The target is the CRISPR-associated endoribonuclease Cas2 from Peptostreptococcaceae. Its site spans helices and adjoining loops, with lysines and arginines beside a hydrophobic patch.

Target sequence: MFVWVIYDIKLNKTRNRVIKQCKKYGLYRVQKSVFFGDIDLKALGSLKVLIRYIIDFKEDSVYVFPMTKKHLDEARFIGLSFDKSLVTGQTESIFF

Starting minibinder: SEEEKRVEIVLLLVKLDKLLRKIRDYQRAGRGDPAYIARLKDLARIILRKLREAYERSGLDDPELREEFEETEREAEEVINS

Co-folded model of the target and the binder:
């Protein structure tokens, strides 16, 4: 399943741990505080548990939300952006 | 499983780091009860022992985890012995 992980984390060490876990689970860093990729349900469950323990609930936030393949195909990345083909395995035109 | 072992180690790393930060904050602020700080250091020793045991028993070949473990171990020893 395709998943977005978007975070706002105060402490650098905390933020770096979340970054390392997102990368370990195969997500791509598409912007400074944004990860996106394809992940199975069991792996996503583990990632959510890790994030829950890593962050400070009073100061940090992490949004984890799914995206269907259909919605990804319809999505437009405007400006300097992540290449969707890294996740889909297909080359898609981003020119209009 | 390797995933379960890695999760256990990461959770212990996080728990220890939060405790070490709490100890440093109390020391830096000039607050406090030295007996309370000593008890926090005793707890940090217990968590560090559990972390070492979990890491050694894991048998994981994970360079990033090893780096994080070694850094955290060094920081724990510095704080405990401060």

All structures and binding outcomes here are predictions, untested by experiment. Each round makes replacements in the binder's parent sequence, the best design so far, and is judged against it.

## Round 1

Problem: Say whether p.Asp17Gln + p.Lys18Trp + p.Arg21Phe raises predicted binding.

Solution: It doesn't; it lowers it. On the binder's first helix, Asp17 forms salt bridges with target Lys13 and Arg17, Lys18 hydrogen-bonds to the target backbone at Tyr53 and Ile55, and Arg21 rests against target Leu11. All three charges go and no reliable pose emerges, so blame cannot be apportioned.

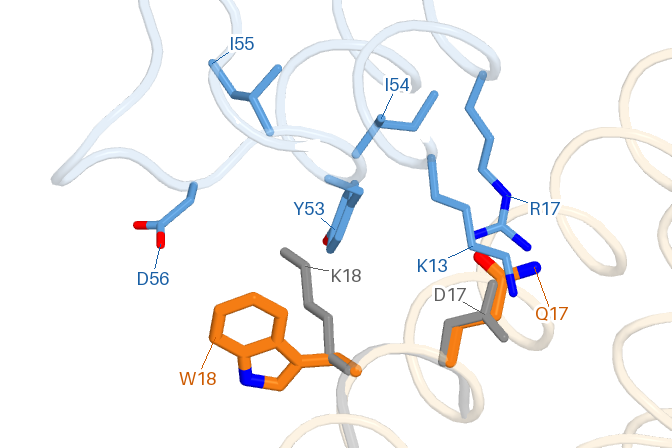
Replacements p.Asp17Gln and p.Lys18Trp are overlaid on the parent's pose, with old side chains gray, new ones orange and target residues, including Lys13, Arg17 and Tyr53, blue. These views use one predicted model apiece and draw its polar contacts as dashes; the discussion ignores those that don't recur across predictions.

## Round 2

Problem: Does p.Thr72Tyr weaken the predicted interaction between binder and target?

Solution: Yes, it weakens it. Thr72, on the binder's third helix, only grazes target Lys13 and Arg17. The variant's placement is uncertain, but a bulky ring may crowd this spot.

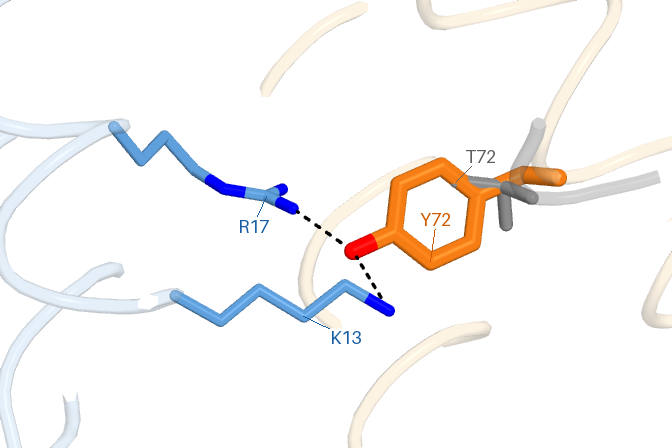
Replacement p.Thr72Tyr is shown with target Lys13 and Arg17.

## Round 3

Problem: What's the likely effect of p.Glu64Asp?

Solution: Likely a gain in binding, and this becomes the parent sequence. Glu64, on the binder's third helix, has no lasting target contact, whereas Asp64 packs against target Lys20. The shorter acid may sit better beside that lysine, although binder Asp17 stops packing against target Lys13.

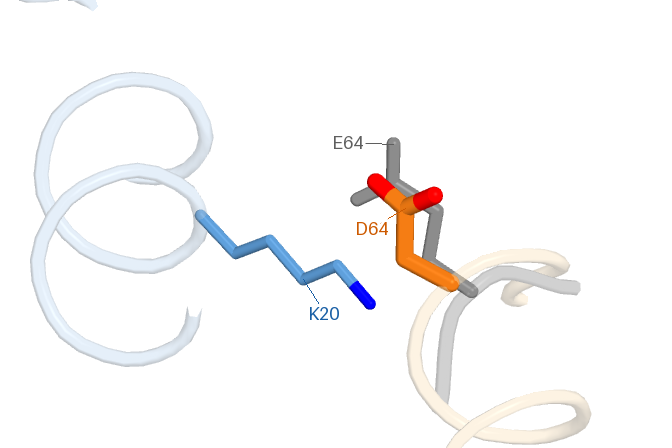
Replacement p.Glu64Asp is shown with target Lys20.

## Round 4

Problem: Say whether p.Glu75Gly raises predicted binding.

Solution: It doesn't; it lowers it, leaving the pose unresolved. Binder Glu75 forms a salt bridge with target Lys13. Glycine cannot do that and may also loosen the third helix.

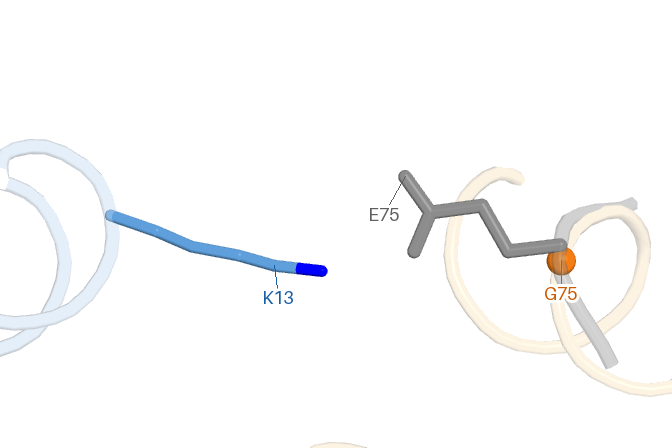
Replacement p.Glu75Gly is shown with target Lys13.

## Round 5

Problem: Does p.Val10Phe + p.Asp62Ile + p.Glu68Asp weaken the modelled interaction?

Solution: Yes, it does. In the parent, first-helix Val10 touches target Leu50, loop residue Asp62 pairs with target Lys24, and third-helix Glu68 pairs with target Arg17 and Lys20. Added bulk or lost charge could hurt, but the variant has no dependable pose and the replacements are confounded.

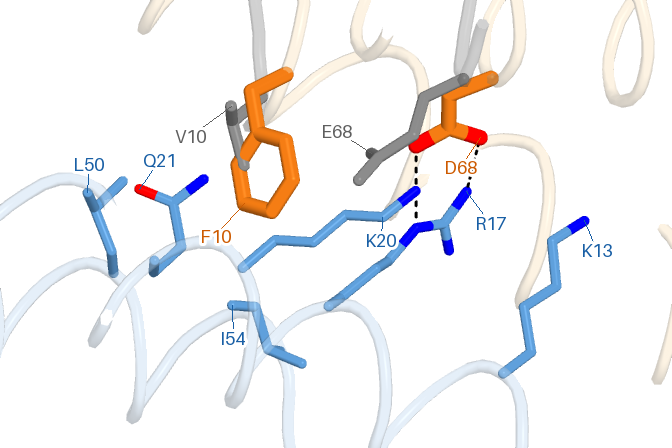
Replacements p.Val10Phe and p.Glu68Asp are shown with target residues including Arg17, Lys20 and Leu50.

## Round 6

Problem: What's the likely effect of p.Glu68Lys?

Solution: Likely a large loss in binding, with no clear docking position. Binder Glu68 bridges target Arg17 and Lys20, so reversing its charge presumably turns attraction into repulsion.

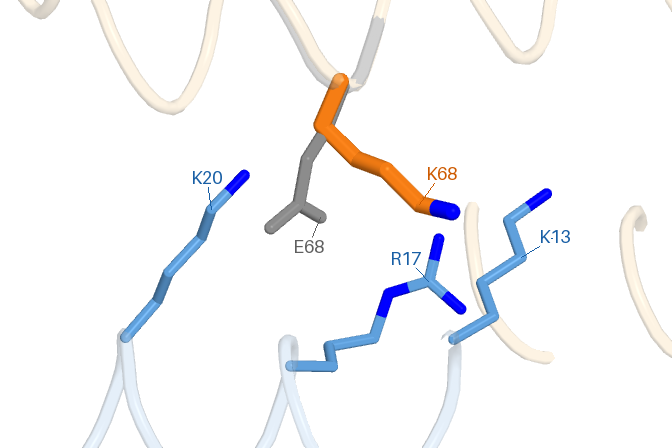
Replacement p.Glu68Lys is overlaid on the parent's pose near target Lys13, Arg17 and Lys20.

## Round 7

Problem: Say whether p.Arg6Lys raises predicted binding.

Solution: It doesn't; it lowers it sharply, and the pose becomes uncertain. Arg6, on the binder's first helix, lies against target Lys24 despite their like charges. Lysine keeps the charge, so arginine's flat, hydrogen-bonding guanidinium group may be what matters.

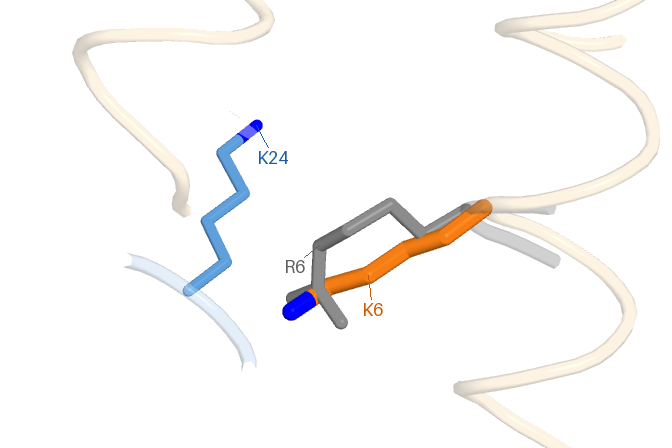
Replacement p.Arg6Lys is shown with target Lys24.

## Round 8

Problem: Does p.Arg6Asp weaken the predicted interaction?

Solution: Yes, and again no pose is trustworthy. An acid might seem a better partner for target Lys24, but aspartate lacks the reach of binder Arg6. Losses with both charges suggest a need for arginine's shape.

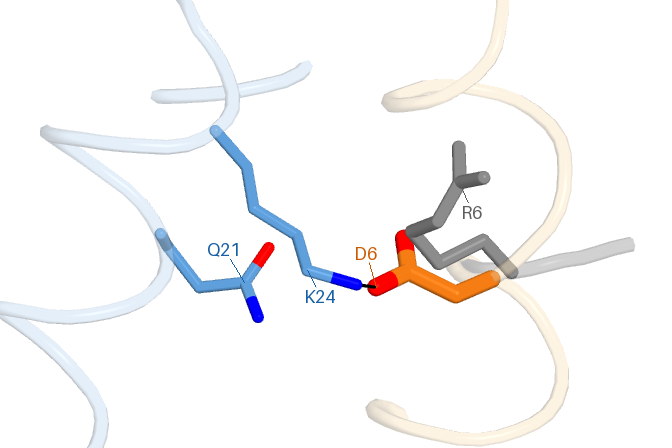
Replacement p.Arg6Asp is shown with target Gln21 and Lys24.

## Round 9

Problem: What's the likely effect of p.Glu68Asp?

Solution: Likely a gain in binding, so it is carried forward. Binder Asp68 gives up the salt bridge to target Lys20 but keeps the one to Arg17 and packs against that arginine. Binder Asp17 gains packing with target Lys13 and Arg17, and binder Thr72 hydrogen-bonds to Lys13, while binder Val14 leaves Arg17.

The shorter acid may let these charged groups settle closer. Round 5's loss therefore probably involves its other replacements.

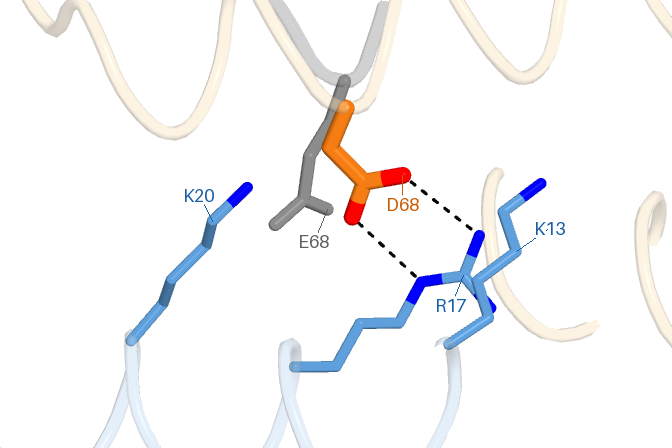
Replacement p.Glu68Asp is shown with target Lys13, Arg17 and Lys20.

## Round 10

Problem: Say whether p.Leu11Ala + p.Asp64Ala + p.Glu67Lys raises predicted binding.

Solution: It doesn't; it lowers it. On the binder's first helix, Ala11 keeps target Tyr53 but loses Leu50. On the third, Ala64 still touches target Lys20, but Lys67 forfeits glutamate's salt bridge to it.

Binder Val7 and Val10 gain hydrophobic contacts, yet binder Lys18 and Thr72 lose their hydrogen bonds to the target. No single replacement can be blamed.

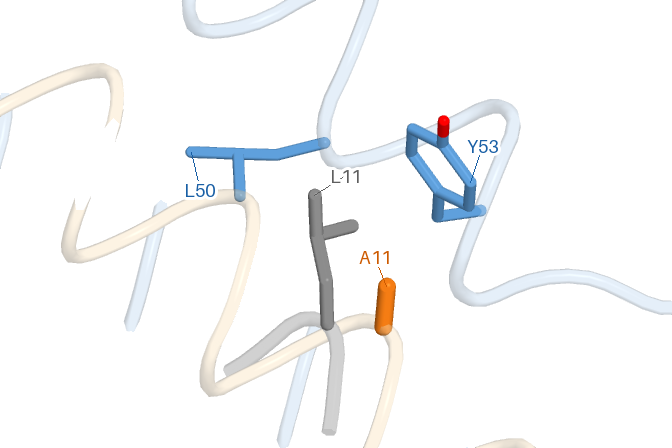
Replacement p.Leu11Ala is shown with target Leu50 and Tyr53.

## Round 11

Problem: Does p.Glu3Trp weaken the modelled interaction?

Solution: Yes, severely, and the binder has no settled placement. Glu3, early in its first helix, hydrogen-bonds to target Tyr25 and Ser46. Tryptophan probably cannot reproduce those bonds and may be too large.

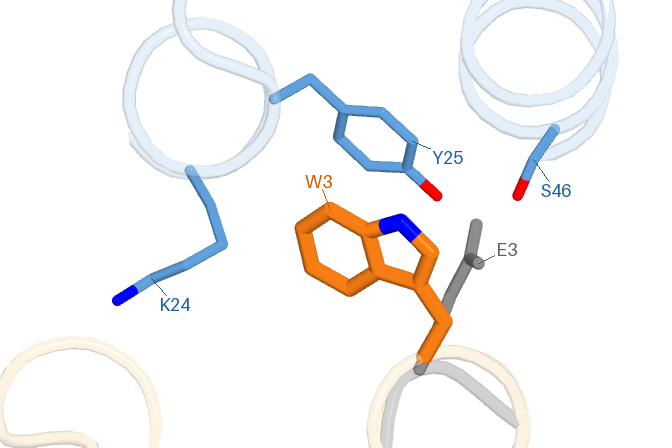
Replacement p.Glu3Trp is shown with target Lys24, Tyr25 and Ser46.

## Round 12

Problem: What's the likely effect of p.Lys18Arg?

Solution: Likely no real change in binding, so the parent stays. Like lysine, binder Arg18 hydrogen-bonds to the target backbone at Tyr53 and Ile55. Either long, positive donor seems to serve.

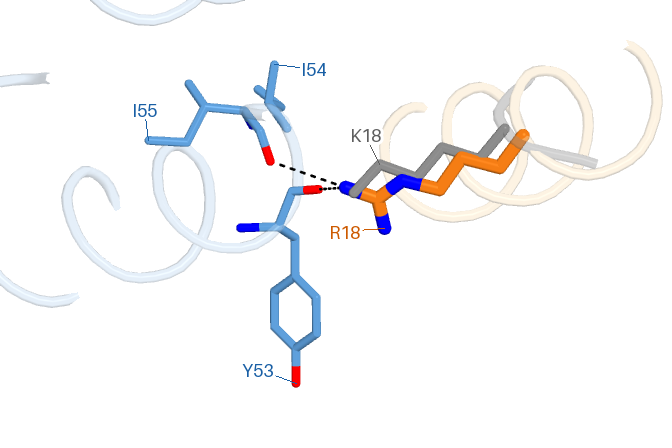
Replacement p.Lys18Arg is shown with target Tyr53, Ile54 and Ile55.

## Round 13

Problem: Say whether p.Glu3Ser + p.Asp17Met + p.Glu67Gln raises predicted binding.

Solution: It doesn't; it lowers it greatly, with no credible pose. The binder loses three acids: Glu3 (bonded to target Tyr25 and Ser46), Asp17 (to target Lys13 and Arg17) and Glu67 (to target Lys20). Losing negative charge against this basic surface is a plausible cause, though individual shares are unknown.

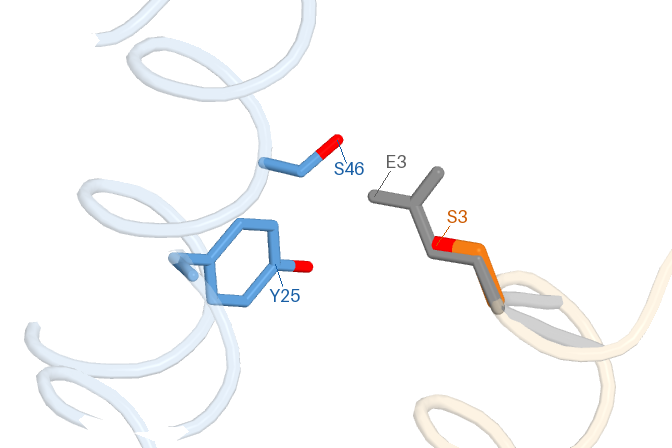
Replacement p.Glu3Ser is overlaid on the parent's pose near target Tyr25 and Ser46.

## Round 14

Problem: Does p.Val7Ile weaken the predicted interaction?

Solution: No, the interaction tightens, and Ile7 joins the parent sequence. This first-helix residue packs against target Leu50 as valine does, and its extra carbon may fill the space better. Binder Val10 gains target Ile54, while binder Leu11 loses Leu50.

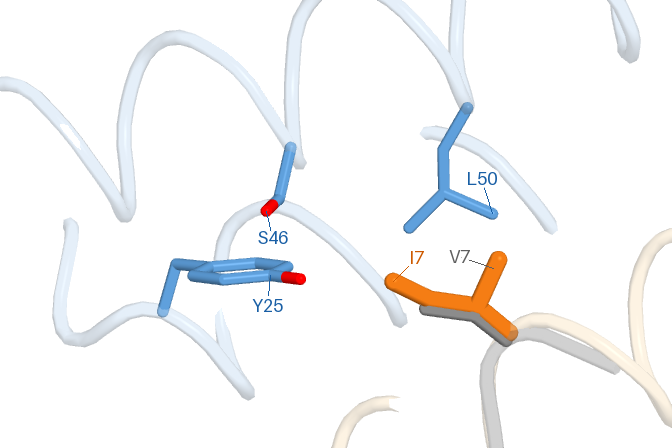
Replacement p.Val7Ile is shown with target Tyr25, Ser46 and Leu50.

## Round 15

Problem: What's the likely effect of p.Leu11Ile?

Solution: Likely no real change in binding, and it is not kept. Binder Ile11 meets target Tyr53 just as the equally sized leucine does. Binder Asp64 loses a backbone hydrogen bond to target Lys20 at no evident cost.

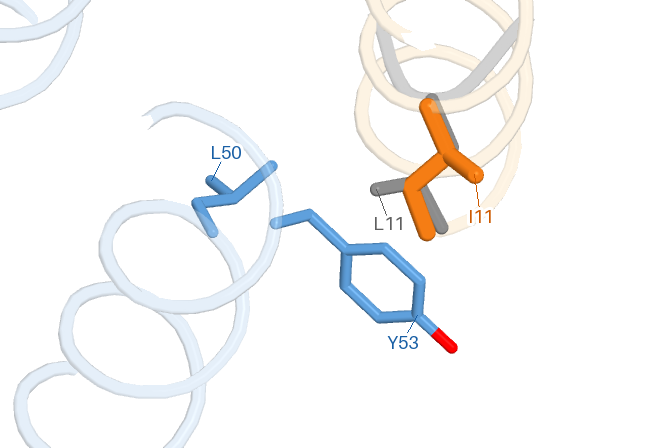
Replacement p.Leu11Ile is shown with target Leu50 and Tyr53.

## Round 16

Problem: Say whether p.Leu11Ile + p.Val14Ala + p.Leu43Glu raises predicted binding.

Solution: It does, by a wide margin, and all three are kept. On the binder's first helix, Ile11 now reaches target Leu50 as well as Tyr53, while Ala14 trades target Arg17 for Tyr53 and keeps Ile54. Second-helix position 43 has no persistent target contact before or after.

Binder Val10, Lys15 and Arg21 gain target Gln21, Tyr53 and Glu59 respectively, while binder Glu3 and Asp17 shed some contacts. Alanine may let the helix sit closer, but it is never tested alone. Since p.Leu11Ile by itself is neutral, the gain appears to need at least one of the other two.

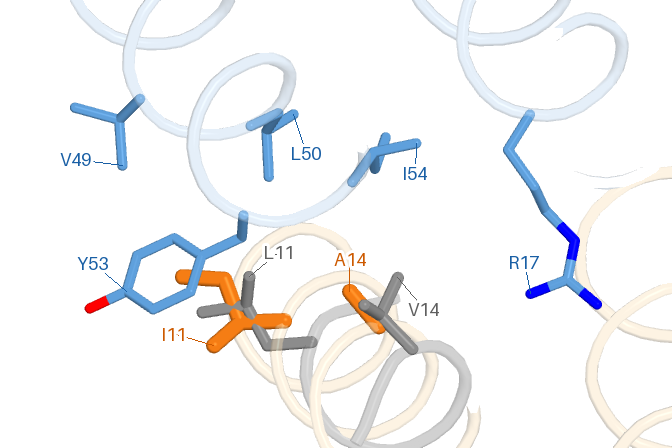
Replacements p.Leu11Ile and p.Val14Ala are shown with target residues including Leu50, Tyr53 and Ile54.

## What the predictions favor

The best design carries p.Val7Ile + p.Leu11Ile + p.Val14Ala + p.Leu43Glu + p.Glu64Asp + p.Glu68Asp. Its interface is confidently modelled, and its predicted binding far exceeds the starting design's.

Final sequence: SEEEKRIEIVILLAKLDKLLRKIRDYQRAGRGDPAYIARLKDEARIILRKLREAYERSGLDDPDLREDFEETEREAEEVINS

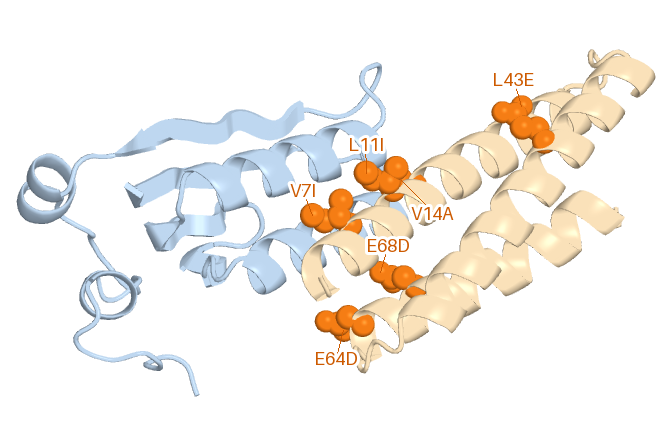
The final complex shows the target in pale blue, the binder in pale orange and side chains that differ from the start as orange spheres.

Against target Leu50, Tyr53 and Ile54, the predictions favor aliphatic binder residues: isoleucine at 7, valine at 10 and, in combination, isoleucine at 11 with alanine at 14. Against target Lys13, Arg17, Lys20 and Lys24, they favor acids at binder positions 17, 62, 64, 67, 68, 71 and 75, with aspartate preferred to glutamate at 64 and 68. Of these, only 64, 68 and 75 are tested singly.

Around the edges, they favor binder Glu3 for target Tyr25, binder Arg6 for target Gln21, Lys24 and Tyr25, and lysine or arginine at binder position 18 for the target backbone. Binder Arg21 pairs with target Asp56 and Glu59. The predictions disfavor removing or reversing the interface's negative charges, swapping binder Arg6 even for lysine, and placing large aromatic rings at binder positions 3 or 72.